Student: What is the target?

Tutor: A YdhG-like domain-containing protein from Micrococcales, possibly just one domain of it.

Student: And the site?

Tutor: A tyrosine-lysine loop with neighboring strands and a helix. Structures and binding effects here are all model predictions, so experiments might disagree.

Student: The target sequence is: MAGKRSEGADETAVRAYLEQSPPPGQDRYALIRSAVHAQLPPSRVSERLSYKMPTFFVDAKVLLHVGLWEEHLAIYPVPESGTDAALTEDLEPYRKGKGTLHFRYADDWPVELINRIVAAHIARRS

The starting antibody Fv is: VH: QVQLVQSGAEVKKPGSSVKVSCKASGGGFGDYLTGWVRQAPGQGLEWVGSVLPIFDIINYARKFQGRVTITADKSSNIAYMELTSLRFEDTAVYYCARIPEDDDDTDYYEDLDNKDVWGQGTTVTVSS VL: QSALTQPPSASGSPGQSVTISCTGTYNFISKHNDVSWYQQHAGKVPKLMIFEDNKRPSGVPDRFSGSKSGNTASLTVSGLQAEDEADYYCSSEARNFSPYVFGGGTKLTVL

Predicted complex (target, then binder):
Amino acid sequence: MAGKRSEGADETAVRAYLEQSPPPGQDRYALIRSAVHAQLPPSRVSERLSYKMPTFFVDAKVLLHVGLWEEHLAIYPVPESGTDAALTEDLEPYRKGKGTLHFRYADDWPVELINRIVAAHIARRS
Amino acid sequence: QVQLVQSGAEVKKPGSSVKVSCKASGGGFGDYLTGWVRQAPGQGLEWVGSVLPIFDIINYARKFQGRVTITADKSSNIAYMELTSLRFEDTAVYYCARIPEDDDDTDYYEDLDNKDVWGQGTTVTVSS
Amino acid sequence: QSALTQPPSASGSPGQSVTISCTGTYNFISKHNDVSWYQQHAGKVPKLMIFEDNKRPSGVPDRFSGSKSGNTASLTVSGLQAEDEADYYCSSEARNFSPYVFGGGTKLTVL
């Protein structure tokens, strides 16, 4: 691990990243943040940049990364299905290669699928 | 100890293509950003592009978009850079490099060294 | 015509400090971009000296430091030594691994 991080510096870095992102990307990021906080207590969750993109951590371990690109939001990595047997198939329209999910800003936001993605990542950490 | 070994020198005609390989040994580079940098004789450094194989993130410098393809094969630990429609000004040494990342979760990804590693360079000469 | 402007040369005597500047437009150097610095001795491969504006990779002496203010990044070499004589390049590293520019380079001479 790198040296001790200040909470203010991490928050400032994520905010700076979001400010230069397309507005629909900012909106979708906020929805992912809400989905994470709906499923985890705040004391277990932190946000900072990792791989030069916003990253959610649970208990100091990576939960998922979010990249805000010109025309889409990406989630990395693709979650393991775990007990959600249909997840892998339902993710296929959004899959880009083995490690990436793309959500175009032009498309409707798949709220329930996002919740399932977050749940699957959480399940792997527990 | 990670080492990057590149394919050998190439002499090409204008309009042709070159594909340079970069093989990692002593460790993989699936979780590492692999950059491609070139240097024309007597000139400075110039980014060509990069790949981060774990997430399939590939980026090209604007100057090379449409002429360059960068790929990586995580299973074989080989990255490739292919440059098409070669011009005389593409004569350069082409480097691959593994660029360090400030990753806080080594249990989730390969243990990342914060030290860069460079290939020895591949000389590409474009002449008639 | 690089998007990042560096002085073509800089010099100092052993033991002195020298600062090399790297200036870009807002799109290339701002609070939203990371800057890296590379050292290259004649005939050698480049070596990363600074990444993410001010971080040193393992093995880089703490006499090398980086900073960024406004549209200018700076590399400061303190306690100048003969082996510091090399070319130095800044690079703008944009978000999501898109660092697609180098500066033109600065030849540092140790007098």

Tutor: H: and L: mark heavy and light chains, each numbered sequentially. Unprefixed residues are the target's.

Student: In CDR-H3, H:Asp102 salt-bridges Arg5. In CDR-L3, L:Arg95 packs against Tyr17 and hydrogen-bonds to Ser21 and Leu68's backbone. Is H:Asp102Leu + L:Arg95His bad news?

Tutor: Yes, predicted binding suffers. The leucine grazes Ser50 and the histidine rests on Gln20. Losing either set of polar contacts could explain it.

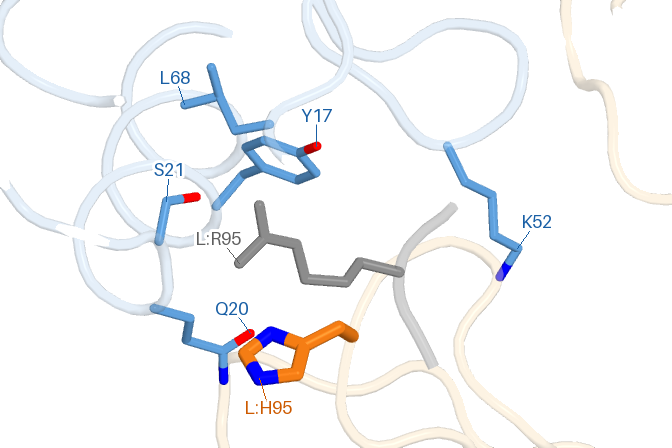
L:Arg95His with Tyr17, Gln20, Ser21 and Leu68, showing the old side chain gray, the new orange and the target blue. In every panel, a dashed line is a polar contact in that particular model; some don't hold up in repeat predictions, and the text doesn't count them.

Student: In CDR-L3, L:Ala94 brushes Lys52, while L:Phe97 lies against Tyr51 and Lys52. What is expected from L:Ala94Gly + L:Phe97Leu?

Tutor: Improved binding is expected, so this becomes the parent sequence. Both keep their contacts, and L:Asp34 now packs against Lys52. Smaller residues may ease the fit around that lysine.

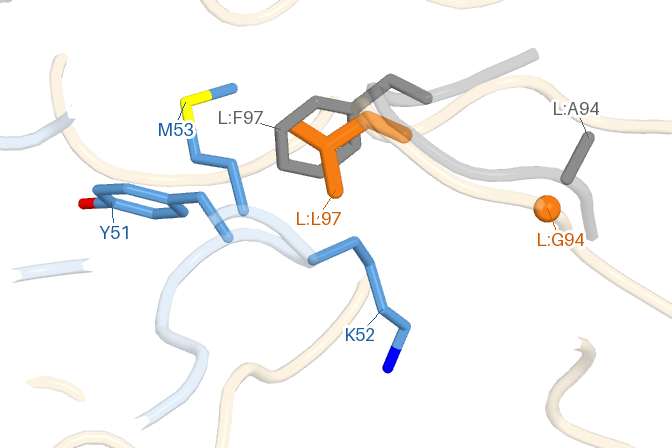
L:Phe97Leu and L:Ala94Gly with Tyr51, Lys52 and Met53.

Student: H:Leu52 and H:Phe55 in CDR-H2 and H:Tyr109 in CDR-H3 all touch Tyr51. The phenylalanine also meets His65, Tyr76 and Pro77; the tyrosine, Val62 and His65. How does H:Leu52Thr + H:Phe55Tyr + H:Tyr109Lys change predicted affinity?

Tutor: Predicted affinity falls sharply, and the pose shifts. H:Thr52 keeps Tyr51, but H:Tyr55 loses Tyr76 and Pro77, and H:Lys109 finds no stable partner. This ring-rich patch probably suits less polar side chains.

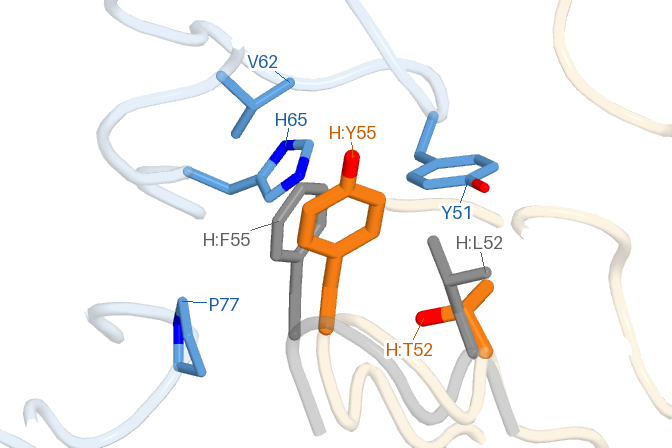
H:Phe55Tyr and H:Leu52Thr with Tyr51, His65 and Pro77, the old binder overlaid on the new pose.

Student: H:Asp56 in CDR-H2 skims Gly97 and Lys98, and H:Asp102 pairs with Arg5. Good or bad: H:Asp56Tyr + H:Asp102Ser?

Tutor: Bad for predicted binding. The tyrosine leans on Lys98, but the serine has no lasting contact. The added packing may not repay the lost salt bridge.

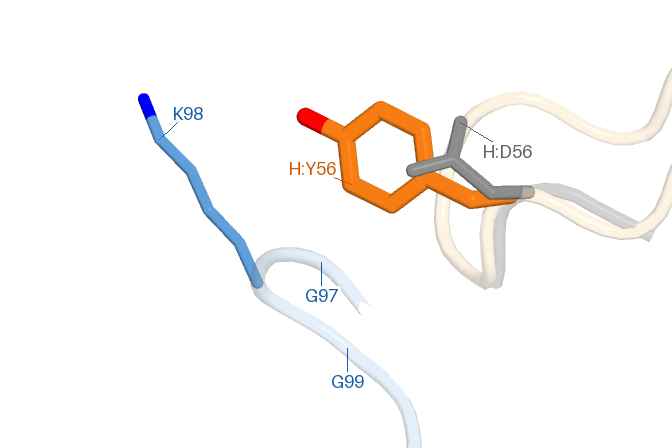
H:Asp56Tyr with Gly97, Lys98 and Gly99.

Student: H:Asp31 in CDR-H1 hydrogen-bonds through its backbone to Tyr51. L:Asp34 in CDR-L1 salt-bridges Lys52, which L:Glu93 in CDR-L3 also touches. Does H:Asp31Ile + L:Asp34Tyr + L:Glu93Ser hurt?

Tutor: No, predicted binding rises, and this variant is the new parent sequence. H:Ile31 keeps the backbone bond, L:Tyr34 packs against Lys52, and L:Ser93 only grazes it. H:Glu101's backbone gains a bond to Lys52. A ring may suit the lysine's hydrocarbon stem, though no swap is isolated.

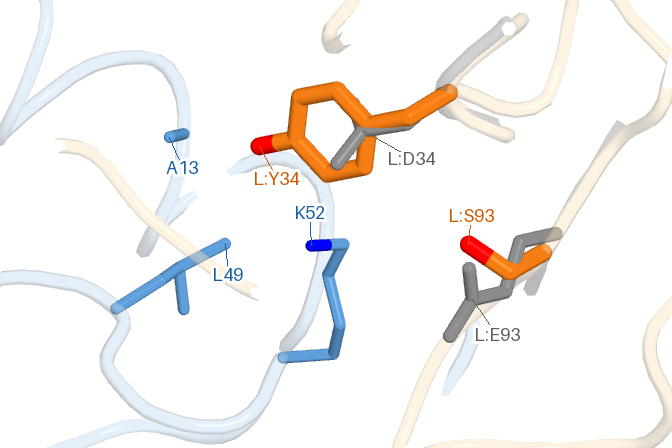
L:Asp34Tyr and L:Glu93Ser with Ala13, Leu49 and Lys52.

Student: H:Phe55 sits among Tyr51, His65, Tyr76 and Pro77, its backbone bonded to Thr100. H:Asp102 still holds Arg5. What should H:Phe55Trp + H:Asp102Leu do?

Tutor: It is expected to diminish binding. The tryptophan loses Tyr76 and Thr100, and the leucine trades Arg5 for Tyr51. The bigger ring may fit poorly, or the charge may be missed.

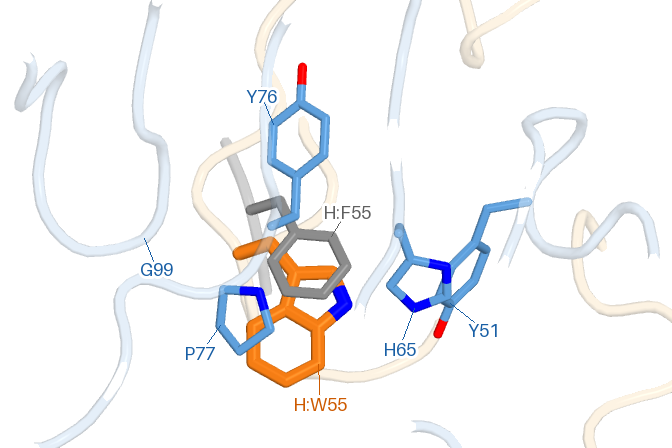
H:Phe55Trp with Tyr51, His65, Tyr76 and Pro77.

Student: H:Asp104 in CDR-H3 has no steady partner by now, and L:Ser93 grazes Lys52. Describe the effect of H:Asp104Gly + L:Ser93Glu.

Tutor: Predicted affinity rises, and both swaps enter the parent sequence. The restored glutamate salt-bridges Lys52. The pose shifts, with the glycine brushing Arg48, Ser50, Phe57 and Val62. H:Asp102 adds a salt bridge to Arg48, packing on Ser50 and a backbone-to-backbone bond with Tyr51. Glycine may let the loop settle closer.

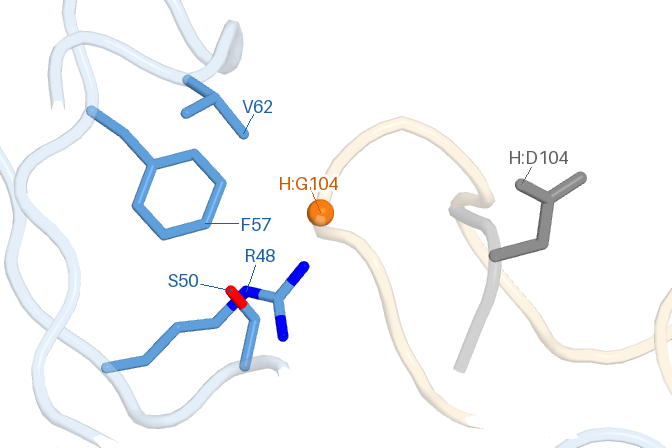
H:Asp104Gly with Arg48, Ser50, Phe57 and Val62, the old binder overlaid on the new pose.

Student: H:Asp105 in CDR-H3 now lacks a stable contact, and L:Gly94 skims Lys52. Is H:Asp105Ser + L:Gly94Ser good or bad?

Tutor: Neither, in the predictions, so the parent sequence stays. H:Ser105 is equally unengaged and L:Ser94 still skims Lys52, suggesting both positions contribute little directly.

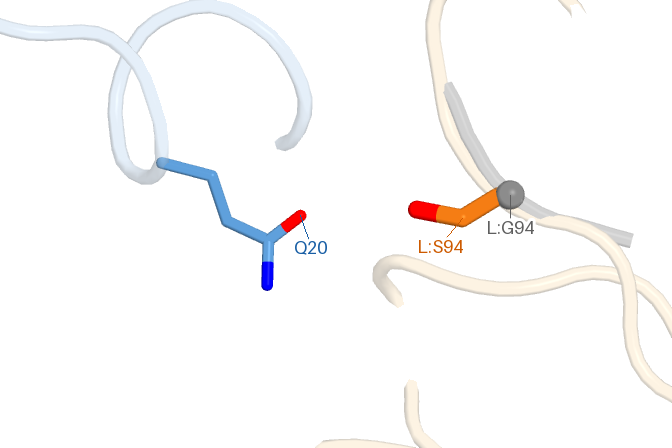
L:Gly94Ser with Gln20.

Student: H:Ile31's backbone bonds to Tyr51, and H:Glu110 in CDR-H3 touches Ala2. Is H:Ile31Lys + H:Glu110Asp bad news?

Tutor: No, it is predicted to be neutral, and isn't kept. The lysine retains the bond, which needs no particular side chain. The shorter acid loses Ala2, apparently a dispensable contact.

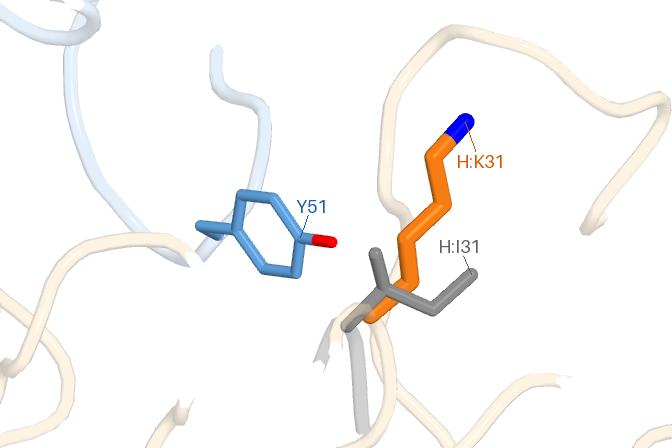
H:Ile31Lys with Tyr51.

Student: In CDR-L3, L:Asn96 packs against Tyr17 and Trp69 and hydrogen-bonds to Tyr17 and the backbones of Lys52 and Leu68. L:Tyr100 brushes Lys52. What is the outlook for L:Asn96Pro + L:Tyr100Arg?

Tutor: Much weaker binding is predicted. The pose moves, and proline touches Tyr17 and Lys52 without those bonds, having neither a polar side chain nor a backbone NH. The arginine puts positive charge near Lys52. Both plausibly hurt.

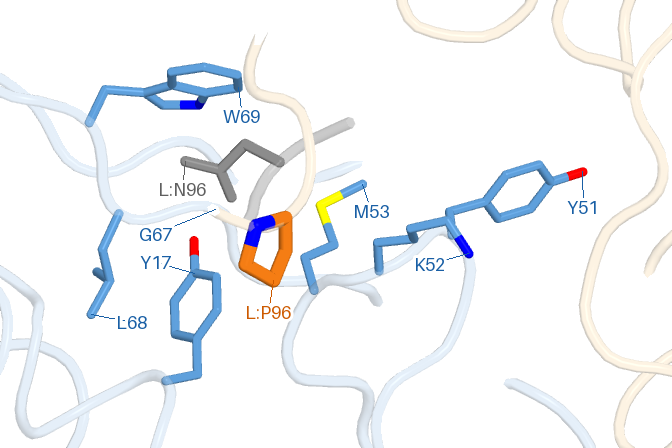
L:Asn96Pro with Tyr17, Lys52, Leu68 and Trp69.

Student: L:Arg56 in CDR-L2 makes no lasting contact, and L:Gly94 skims Lys52. Where does L:Arg56Tyr + L:Gly94Val take predicted affinity?

Tutor: Predicted affinity holds steady, so neither is adopted. The tyrosine remains unengaged and the valine just grazes Lys52. Glycine seems inessential here.

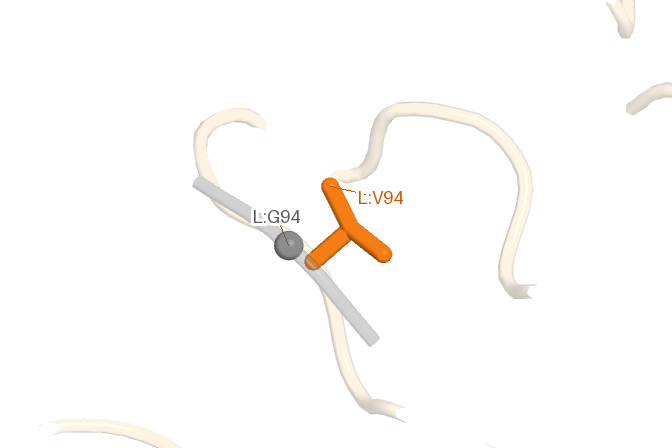
L:Gly94Val, with no target residue near enough to draw.

Student: H:Leu52 rests on Tyr51, and H:Glu110 on Ala2. Good or bad: H:Leu52Phe + H:Glu110Asp?

Tutor: Very bad for predicted binding. The phenylalanine still meets Tyr51 and the aspartate bonds to Met1's backbone, but H:Ile31 loses its bond to Tyr51. Since H:Glu110Asp appeared in a neutral variant, I suspect the ring crowds Tyr51.

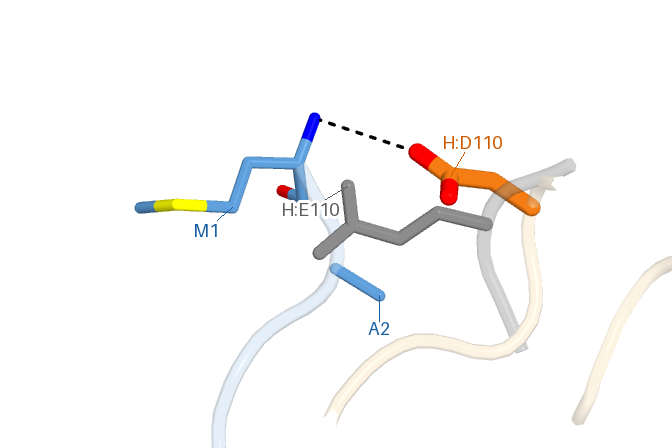
H:Glu110Asp with Met1 and Ala2.

Student: H:Asp103 in CDR-H3 packs against Tyr51, while L:Pro57 in CDR-L2 has no steady partner. Does H:Asp103Asn + L:Pro57Ala do harm?

Tutor: No, predicted binding is about level, and the parent sequence stands. The asparagine keeps Tyr51 and the alanine stays unengaged. That packing apparently needs no charge.

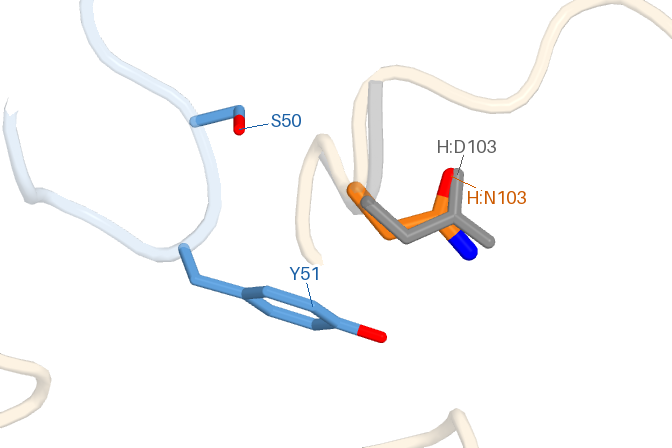
H:Asp103Asn with Ser50 and Tyr51.

Student: H:Tyr108 in CDR-H3 now has no stable contact. L:Tyr34 touches Leu49 and Lys52, and L:Leu97 touches Tyr51 and Lys52. What is expected from H:Tyr108Leu + L:Tyr34Leu + L:Leu97Ile?

Tutor: Diminished binding is expected. H:Leu108 is unengaged and L:Ile97 keeps its partners, but L:Leu34 loses Leu49. Nearby, L:Lys31 loses its salt bridge to Glu19, though a neutral variant lost that too. The tyrosine's reach may matter, but these swaps can't be separated.

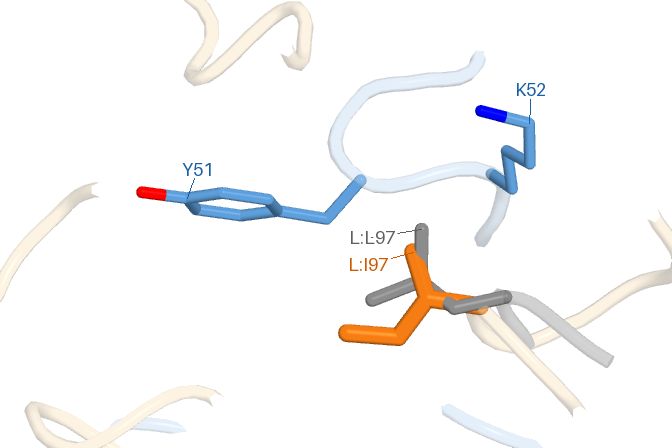
L:Leu97Ile with Tyr51 and Lys52.

Student: Which design is best overall?

Tutor: The one carrying H:Asp31Ile + H:Asp104Gly + L:Asp34Tyr + L:Ala94Gly + L:Phe97Leu. It is predicted to bind far better than the start, with a confidently modelled interface.

Its sequence is: VH: QVQLVQSGAEVKKPGSSVKVSCKASGGGFGIYLTGWVRQAPGQGLEWVGSVLPIFDIINYARKFQGRVTITADKSSNIAYMELTSLRFEDTAVYYCARIPEDDGDTDYYEDLDNKDVWGQGTTVTVSS VL: QSALTQPPSASGSPGQSVTISCTGTYNFISKHNYVSWYQQHAGKVPKLMIFEDNKRPSGVPDRFSGSKSGNTASLTVSGLQAEDEADYYCSSEGRNLSPYVFGGGTKLTVL

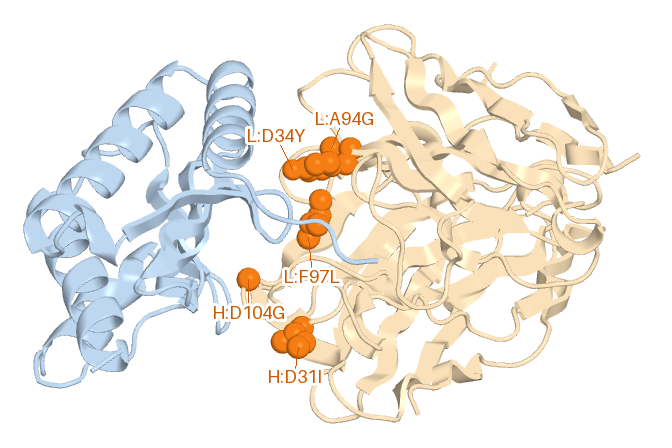
The final complex, with the target pale blue, the binder pale orange and side chains differing from the start as orange spheres.

Student: So what does this target want?

Tutor: The predictions favor enclosing Tyr51 and Lys52. Around Tyr51, that means moderately sized nonpolar side chains, H:Leu52 and L:Leu97, with H:Phe55 reaching His65, Tyr76 and Pro77. Around Lys52, it means a ring at L:Tyr34 and acids at L:Glu93 and H:Glu101.

They also favor an acid at H:Asp102 for Arg5 and Arg48, tiny H:Gly104 nearby, and the hydrogen-bonding side chains of L:Arg95 and L:Asn96 toward Tyr17, Ser21 and Leu68. H:Ile31, H:Asp103, H:Asp105 and L:Gly94 appear tolerant of change.

Avoid larger rings at H:Leu52 or H:Phe55, removing H:Asp102's charge, proline at L:Asn96, and positive charge beside Lys52. Every variant combines swaps, so these individual preferences remain inferences.